# A helical minibinder against the sheet face of a YbjN domain

The target is a YbjN domain-containing protein from Paracoccaceae, possibly a single domain of it: MKSPVTTAPLALALSLTAMPLWAQQADPESLQRQAMLLGPARMETAAGQLSIFGESGAASYVALATGPDCTETGSACDRIQFQAVAPPVEGDPVADWQADGLGGTLATGTDGWLVLSDETTLGDPAAAFEDWASLMAEFQARFGR

The starting design is a minibinder of 70 residues: QKEKRKRLREKFYEILFLQKLFLKNTGSKEEAARIFKEMMKEVVEEMEEEADEEDEEEMRRMYEKFLNFV

Folding the sequences together gives this model.
Amino acid sequence: MKSPVTTAPLALALSLTAMPLWAQQADPESLQRQAMLLGPARMETAAGQLSIFGESGAASYVALATGPDCTETGSACDRIQFQAVAPPVEGDPVADWQADGLGGTLATGTDGWLVLSDETTLGDPAAAFEDWASLMAEFQARFGR
Amino acid sequence: QKEKRKRLREKFYEILFLQKLFLKNTGSKEEAARIFKEMMKEVVEEMEEEADEEDEEEMRRMYEKFLNFV
Repeated sequence: MKSPVTTAPLALALSLTAMPLWAQQADPESLQRQAMLLGPARMETAAGQLSIFGESGAASYVALATGPDCTETGSACDRIQFQAVAPPVEGDPVADWQADGLGGTLATGTDGWLVLSDETTLGDPAAAFEDWASLMAEFQARFGR
Repeated sequence: QKEKRKRLREKFYEILFLQKLFLKNTGSKEEAARIFKEMMKEVVEEMEEEADEEDEEEMRRMYEKFLNFV
């Protein structure tokens, strides 16, 4: 039965070759289009990096496009990092966020402000921004004023 | 009126702290000041439209402190 393993691994290998789709790169127009679906958005080149300044619901966020071949105009970027902030609250919101398995990373800054961060791939820019919008909705529900 | 002014003040501080994060992540004071000055100007203009004379002076002081922040 050593030969049957070869057939099954080939099928699994074909499934694993779908992983190169995760290394797919986005263009700046697709990134801008996705950000605009969430709310008003502005694209800037700052410090040699494409930055997106957007809104999701009533809250603002910043996104930084990155990647080994990512240009300052946002071509060939394969990762994106989102960040948003909220004012301090009582209790232990970081522990609550982690305990609830909500995704992203919630942290406290030096002045007590909350920082929500998430980094993901741009193989599917729509999925990346949709996931961020979901995180932002929960963030605003817990910490919006 | 009073609720709108509260939301605008909260927006002001949200933008200020996003600027602090952006500066930390990129290290570029000049770019952070340029970009967030434009974002903050819009918020301040709305706050001035909703404010009375006393609120306008406070808002002007906040904006001037923001321009000198970095």

The site is mostly β-sheet. Target F53, V62, L64 and V85 form a nonpolar surface, with R42, E44 and the A47 loop on one side and D111, W113 and R145 on the other. The binder's first helix lies across the strands, presenting L18, L21 and F22, while its second helix covers target E44, A46 and F53.

All structures here are models, and every change in binding is a computed estimate that has not been checked by experiment. Each variant is built on the current lead, initially the starting design, and compared with it.

## The middle of the sheet

F17L+L18W+T26V+I35W scores far below the starting design. The variant cannot be placed reliably on the target, so only the old contacts offer clues. Binder L18 sits among target S60, V62, A84 and V85, and binder I35 rests against target E44 and F53. Tryptophan at either position may be too bulky to let the helices settle, though the effects of the four swaps cannot be separated.

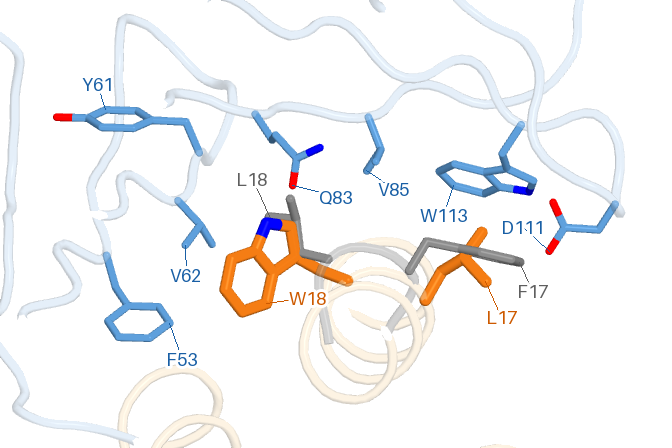
L18W and F17L laid onto the earlier pose near target F53, V62, V85 and W113, with old side chains gray, new ones orange and target residues blue. The close-ups each come from a single predicted structure, whose polar contacts are dashed; only those that persist from model to model count as bonds in the text.

With L18R+N25K+E31A+I35V, predicted affinity decreases sharply. Again the model finds no convincing binding mode. In the old pose, arginine at binder position 18 would bring a charge into largely nonpolar surroundings, a plausible cause. The other swaps also replace side chains that touch the target, including binder N25, which hydrogen-bonds to target Q83.

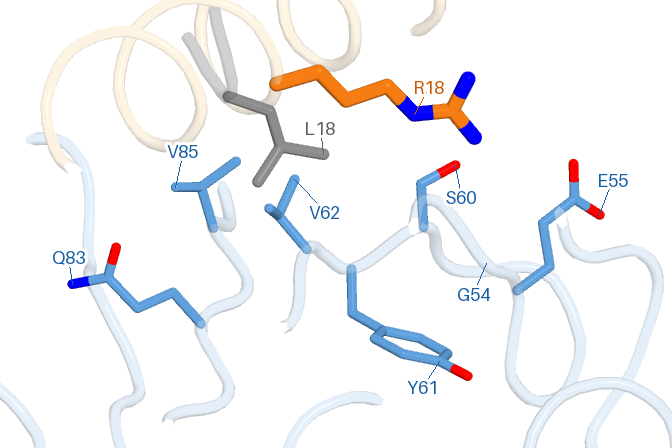
L18R laid onto the earlier pose, among target S60, V62, Q83 and V85.

## Around the target's A47 loop and Q83

E31D scores above the starting design and becomes the current lead. The original glutamate, early in the second helix, leans against target A46. Aspartate keeps that contact and adds a hydrogen bond to the backbone of target A47. The charge is unchanged, so the shorter side chain probably places its carboxylate better. The gain comes despite two losses: binder F22 leaves target S51, and binder I35 gives up a backbone hydrogen bond to target R42.

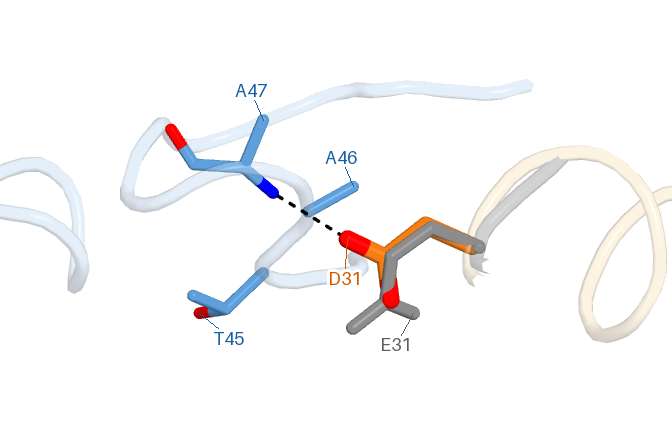
E31D beside target T45, A46 and A47.

S28F is expected to reduce affinity. The serine, in the loop between the binder's first two helices, only grazes target A47, whereas phenylalanine lies against both A46 and A47. Binder E38 gains a salt bridge to target R42, but binder D31 loses its new hydrogen bond. The ring may be winning surface contact at the expense of a more useful polar interaction.

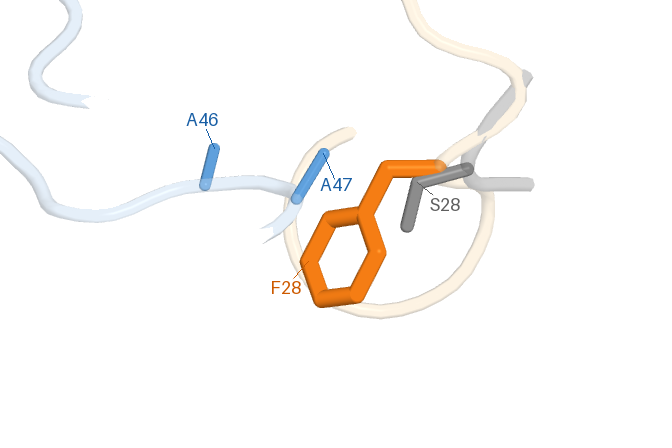
S28F next to target A46 and A47.

N25G leaves predicted affinity about the same and is not kept. Binder N25 touches target L64 and hydrogen-bonds to target Q83, while glycine retains only a glancing contact with L64. The salt bridge from binder K20 to target D111 also disappears. Neither polar link seems to contribute much, as often happens where water can substitute for a partner.

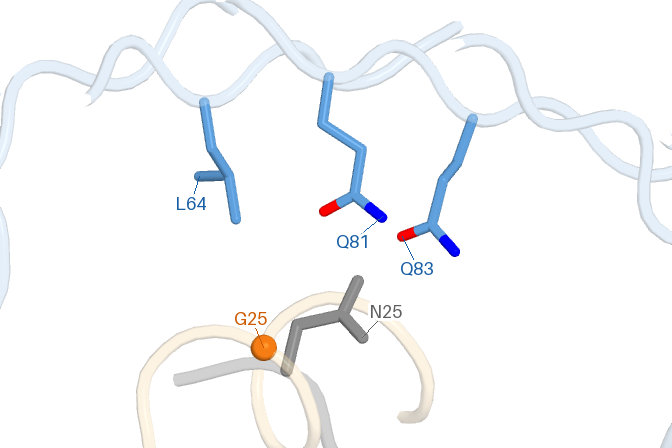
N25G near target L64, Q81 and Q83.

## The second helix over target F53

Predicted affinity increases with M39L, which joins E31D in the current lead. Both methionine and leucine rest on target F53, and the only change elsewhere is that binder T26 draws back from target L64, so the contacts do not explain the gain. Leucine has fewer rotatable bonds and may cover the ring at a lower entropic cost.

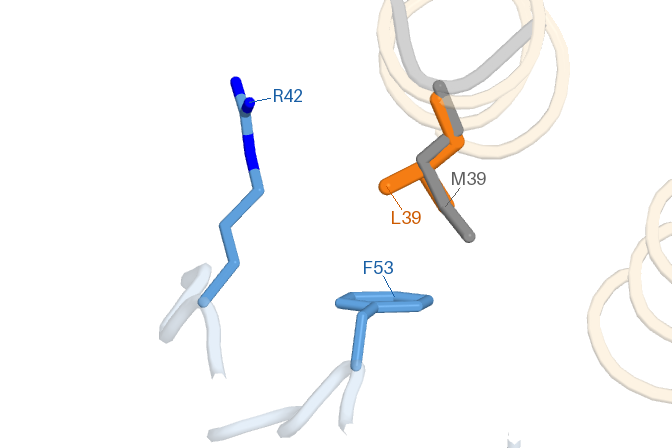
M39L with target R42 and F53.

## The rim at target W113 and R145

E10L+F17T+K20Y+F36Y scores about level with the current lead, which stays in place. Binder L10 reaches target P87 and R145, and binder T17 keeps target W113 while exchanging D111 for V85. Neither new tyrosine holds a lasting contact, so the salt bridge from binder K20 to target D111 goes, as does the contact of binder F36 with target F53. Gains and losses may cancel, or each may simply be small.

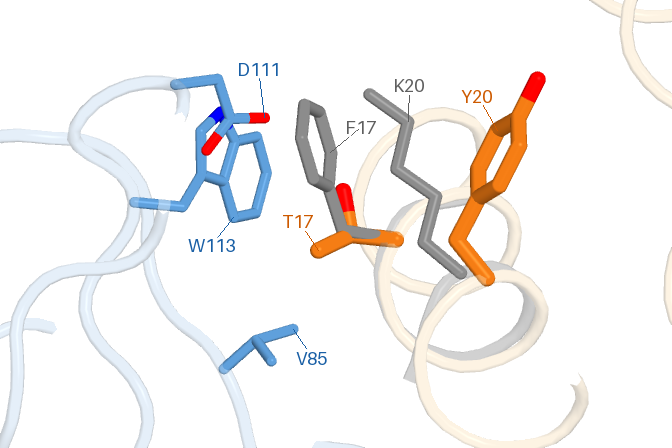
F17T and K20Y near target V85, D111 and W113.

For E10Q, predicted affinity is lower. The glutamate only brushes target R145, and glutamine makes similarly faint contact with target F143, G144 and R145. Removing a negative charge near an arginine could weaken a long-range attraction. However, binder K11 gains a salt bridge to target E55, and the contacts give no clear reason for the decline.

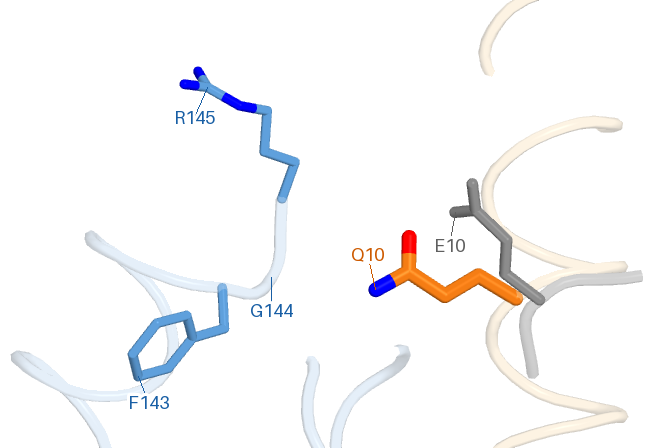
E10Q beside target F143, G144 and R145.

## The patch around target V62 and L64

T26W scores far below the current lead. Threonine, at the end of the first helix, just skims target A47 and L64. Tryptophan spreads over target V62, L64, Q81 and Q83, and binder K11 and E14 gain contacts too. The contacts alone would suggest a benefit. The large ring may fit only with strain, or may shield the target's glutamines from water without satisfying them.

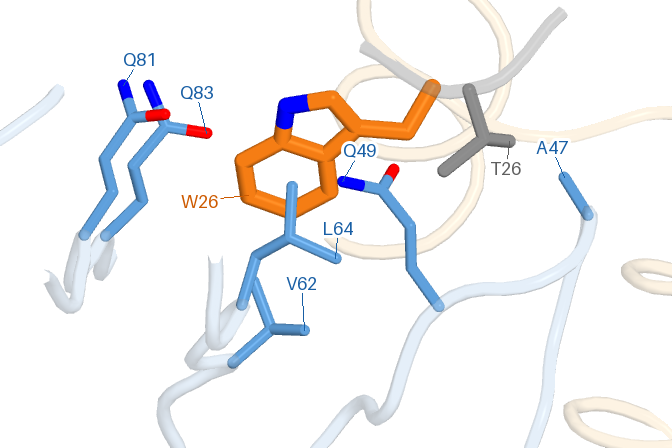
T26W with target V62, L64, Q81 and Q83.

F22L is expected to reduce affinity greatly. In the current lead, binder F22 spans target A46, F53 and L64. Leucine still touches the first two but falls short of L64. Its neighbours loosen as well: binder L18 loses target V62, and binder F36 loses target F53. Since this swap is made alone and stays hydrophobic, it suggests that the size and flat shape of the ring help organize the core.

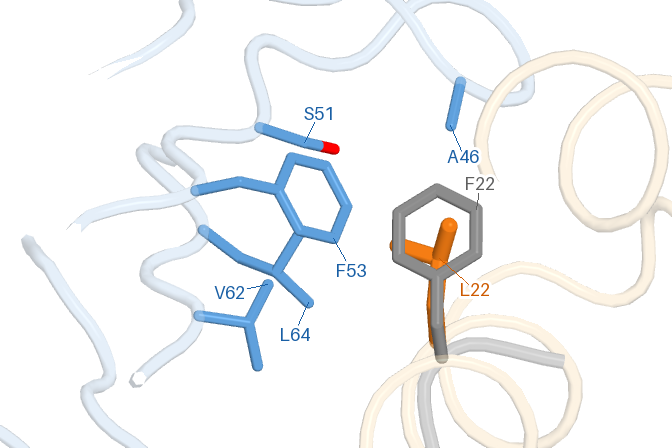
F22L among target A46, F53, V62 and L64.

## The periphery and target D111

E42D makes essentially no difference to predicted affinity and is not carried forward. Neither acid at this position in the binder's second helix has a stable partner on the target, so the result is unsurprising.

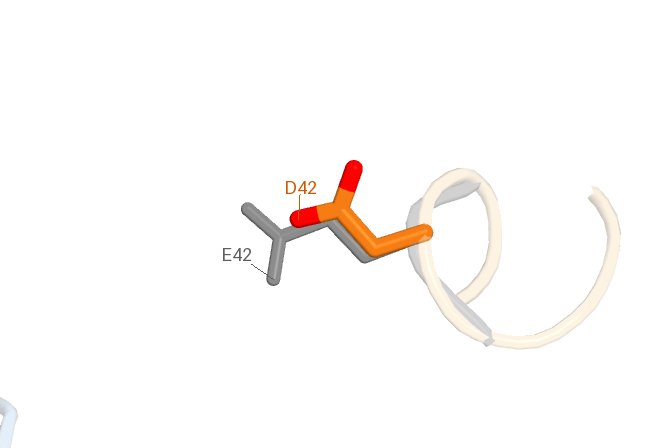
E42D on the binder, with no target residue close enough to be drawn.

F17D scores roughly even with the current lead. The phenylalanine lies against target D111 and W113. Aspartate still touches W113 but brings its negative charge close to that of D111. That losing the ring and adding a like charge has so little net effect suggests a forgiving, perhaps partly solvated position.

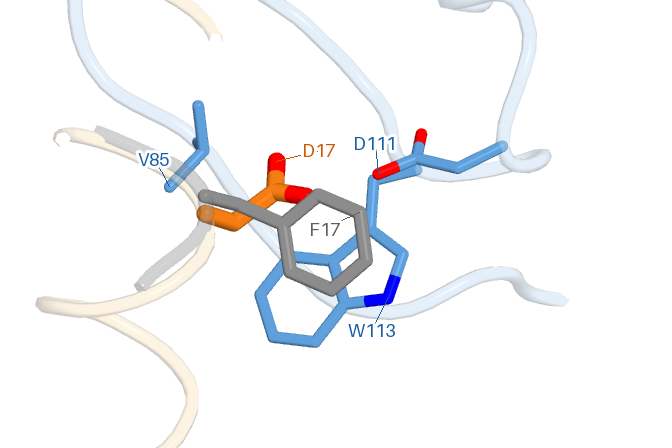
F17D near target V85, D111 and W113.

With F17Y, predicted affinity is again about unchanged, so the current lead keeps F17. Tyrosine contacts target V85 and W113 and hydrogen-bonds to the backbone of target T110. Any benefit may be offset nearby, where binder L18 loses target A84 and binder L21 loses target Q83.

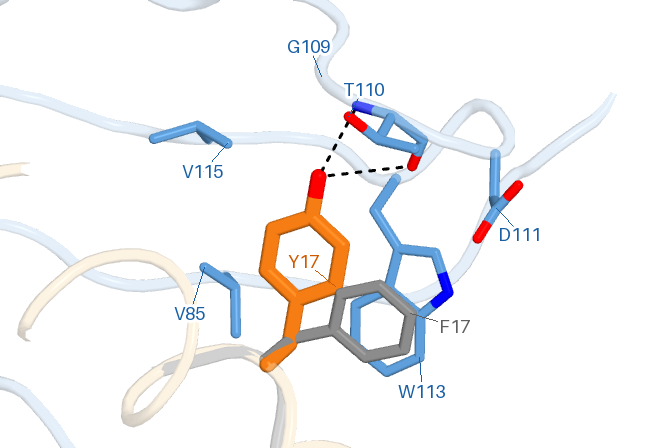
F17Y with target V85, T110, D111 and W113.

## The two flanks of the site

Predicted affinity decreases steeply with Y13D+F17L+N25V+E38R. Binder D13 and L17 both still touch target W113, while binder V25 meets target L64 in place of the hydrogen bond to Q83. Reversing the charge at binder position 38 moves its salt bridge from target R42 to E44, and the binder's own E42 picks up target R42. Positions 17 and 25 tolerate the single swaps described above, which casts some suspicion on Y13D, E38R or the combination, but no cause is isolated.

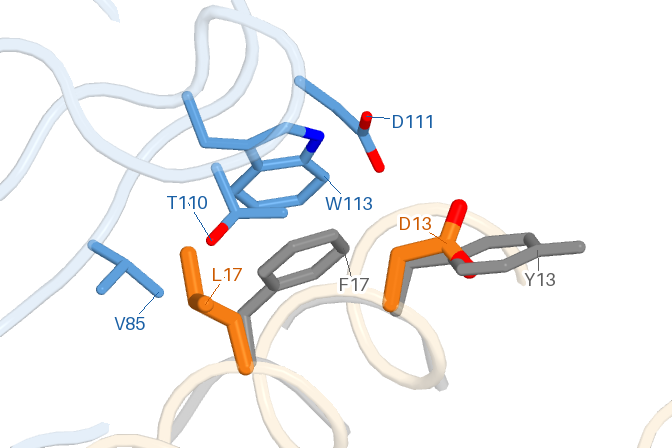
F17L and Y13D near target V85, T110, D111 and W113.

D31M scores far below the current lead. Methionine lies along target E44 and A46 but cannot replace the aspartate's hydrogen bond to the backbone of target A47, and binder F22 slips off target A46. Taken with E31D and S28F, this points to a valuable hydrogen bond: predicted affinity rises when it forms and falls with both single swaps that remove it.

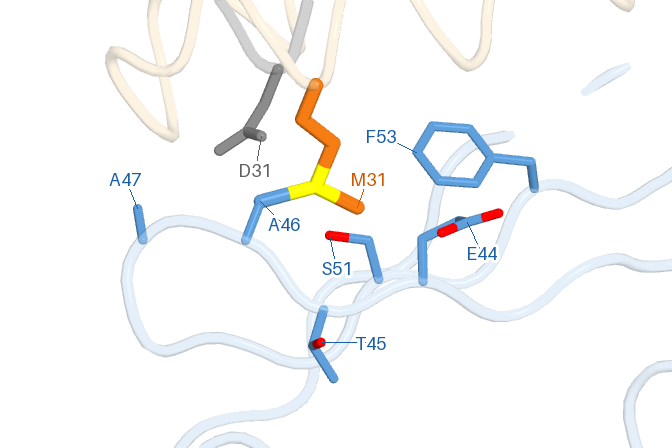
D31M beside target E44, A46 and A47.

## Along the first helix

For E10D+L18Y+N25H+D31M, predicted affinity is much lower. The binder shifts on the sheet, with its Y18 now against target S51, F53 and V62 and hydrogen-bonded to S51. Binder H25 finds a hydrogen bond to target Q81, but those from binder K11 and E14 to target A58 and S60 break. The larger residue at position 18 may drive the shift, although D31M is costly enough alone that tyrosine cannot be assigned the loss.

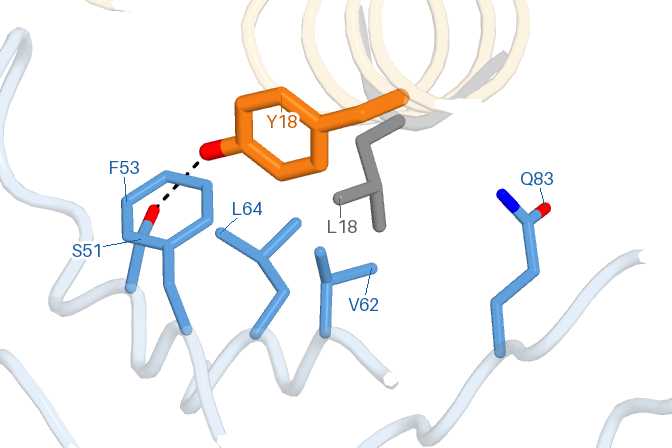
L18Y near target S51, F53 and V62, with the old binder laid onto the new pose.

R5K+E10N+Y13E+F17H is expected to enhance affinity, and all four swaps pass into the current lead. Binder N10 hydrogen-bonds to target R145, which the glutamate hardly reached. Binder E13 keeps the tyrosine's contact with target W113 and adds a salt bridge to R145. Binder H17 stays against target W113 and hydrogen-bonds to both it and D111, as a phenylalanine side chain cannot. Binder position 5 has no persistent contact before or after. The new polar network is the likely source of the gain, but no single swap can be credited.

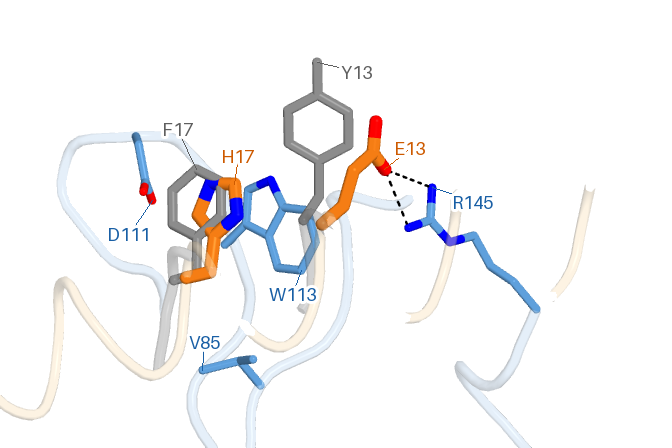
F17H and Y13E with target V85, D111, W113 and R145.

E14Y+H17M+L18S+I35Y scores far below the current lead. No dependable pose emerges, so the explanation rests on what is replaced. Binder E14 and H17 supply hydrogen bonds to target S60, D111 and W113, while binder L18 and I35 cover the nonpolar sheet. Serine at position 18 would probably leave a cavity, and tyrosine at 35 could crowd target F53.

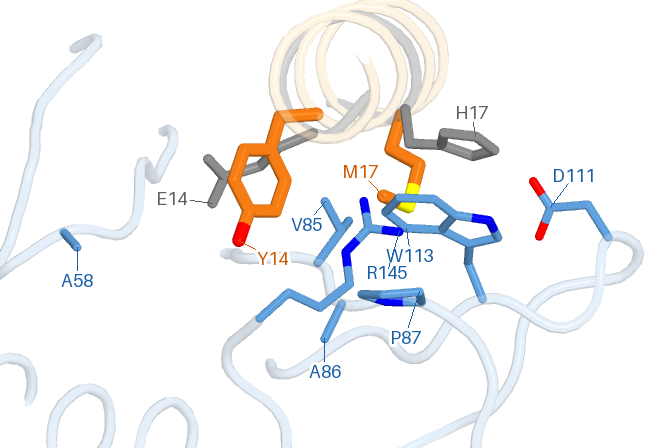
E14Y and H17M laid onto the earlier pose, near target A58, V85, D111 and W113.

## The whole interface

The best design overall carries R5K+E10N+Y13E+F17H+E31D+M39L. It scores far above the starting design, and its interface is modelled with confidence.

Its sequence is: QKEKKKRLRNKFEEILHLQKLFLKNTGSKEDAARIFKELMKEVVEEMEEEADEEDEEEMRRMYEKFLNFV

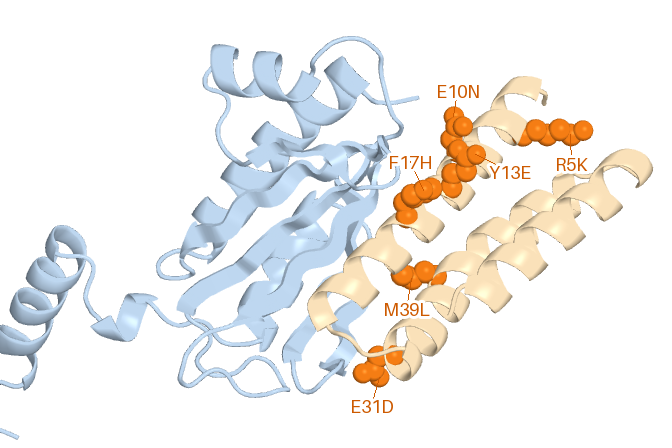
The final complex, with the target pale blue, the binder pale orange and the side chains that differ from the start as orange spheres.

The predictions favor a closely fitted hydrophobic core over target F53, V62, L64 and V85. The clearest evidence is for the aromatic ring of binder F22, and for leucine over methionine at position 39. Binder L21 and F36 add to this surface but are never tested alone. Binder L18 and I35 look best left as medium-sized aliphatic residues, since every variant that changes either fares far worse, though always alongside other swaps.

Around that core, the predictions favor polar side chains of the right length. Aspartate at binder position 31 reaches the backbone of target A47. Binder N10, E13 and H17 together engage target R145, D111 and W113, while the retained K11, E14 and R34 bond to target A58, S60 and E44. Binder positions 17, 25 and 42 show some tolerance for change. The things to avoid are a smaller side chain at 22, large aromatics at 26 or 28, and loss of the hydrogen bond from 31. On this target, covering more surface does not by itself raise predicted affinity.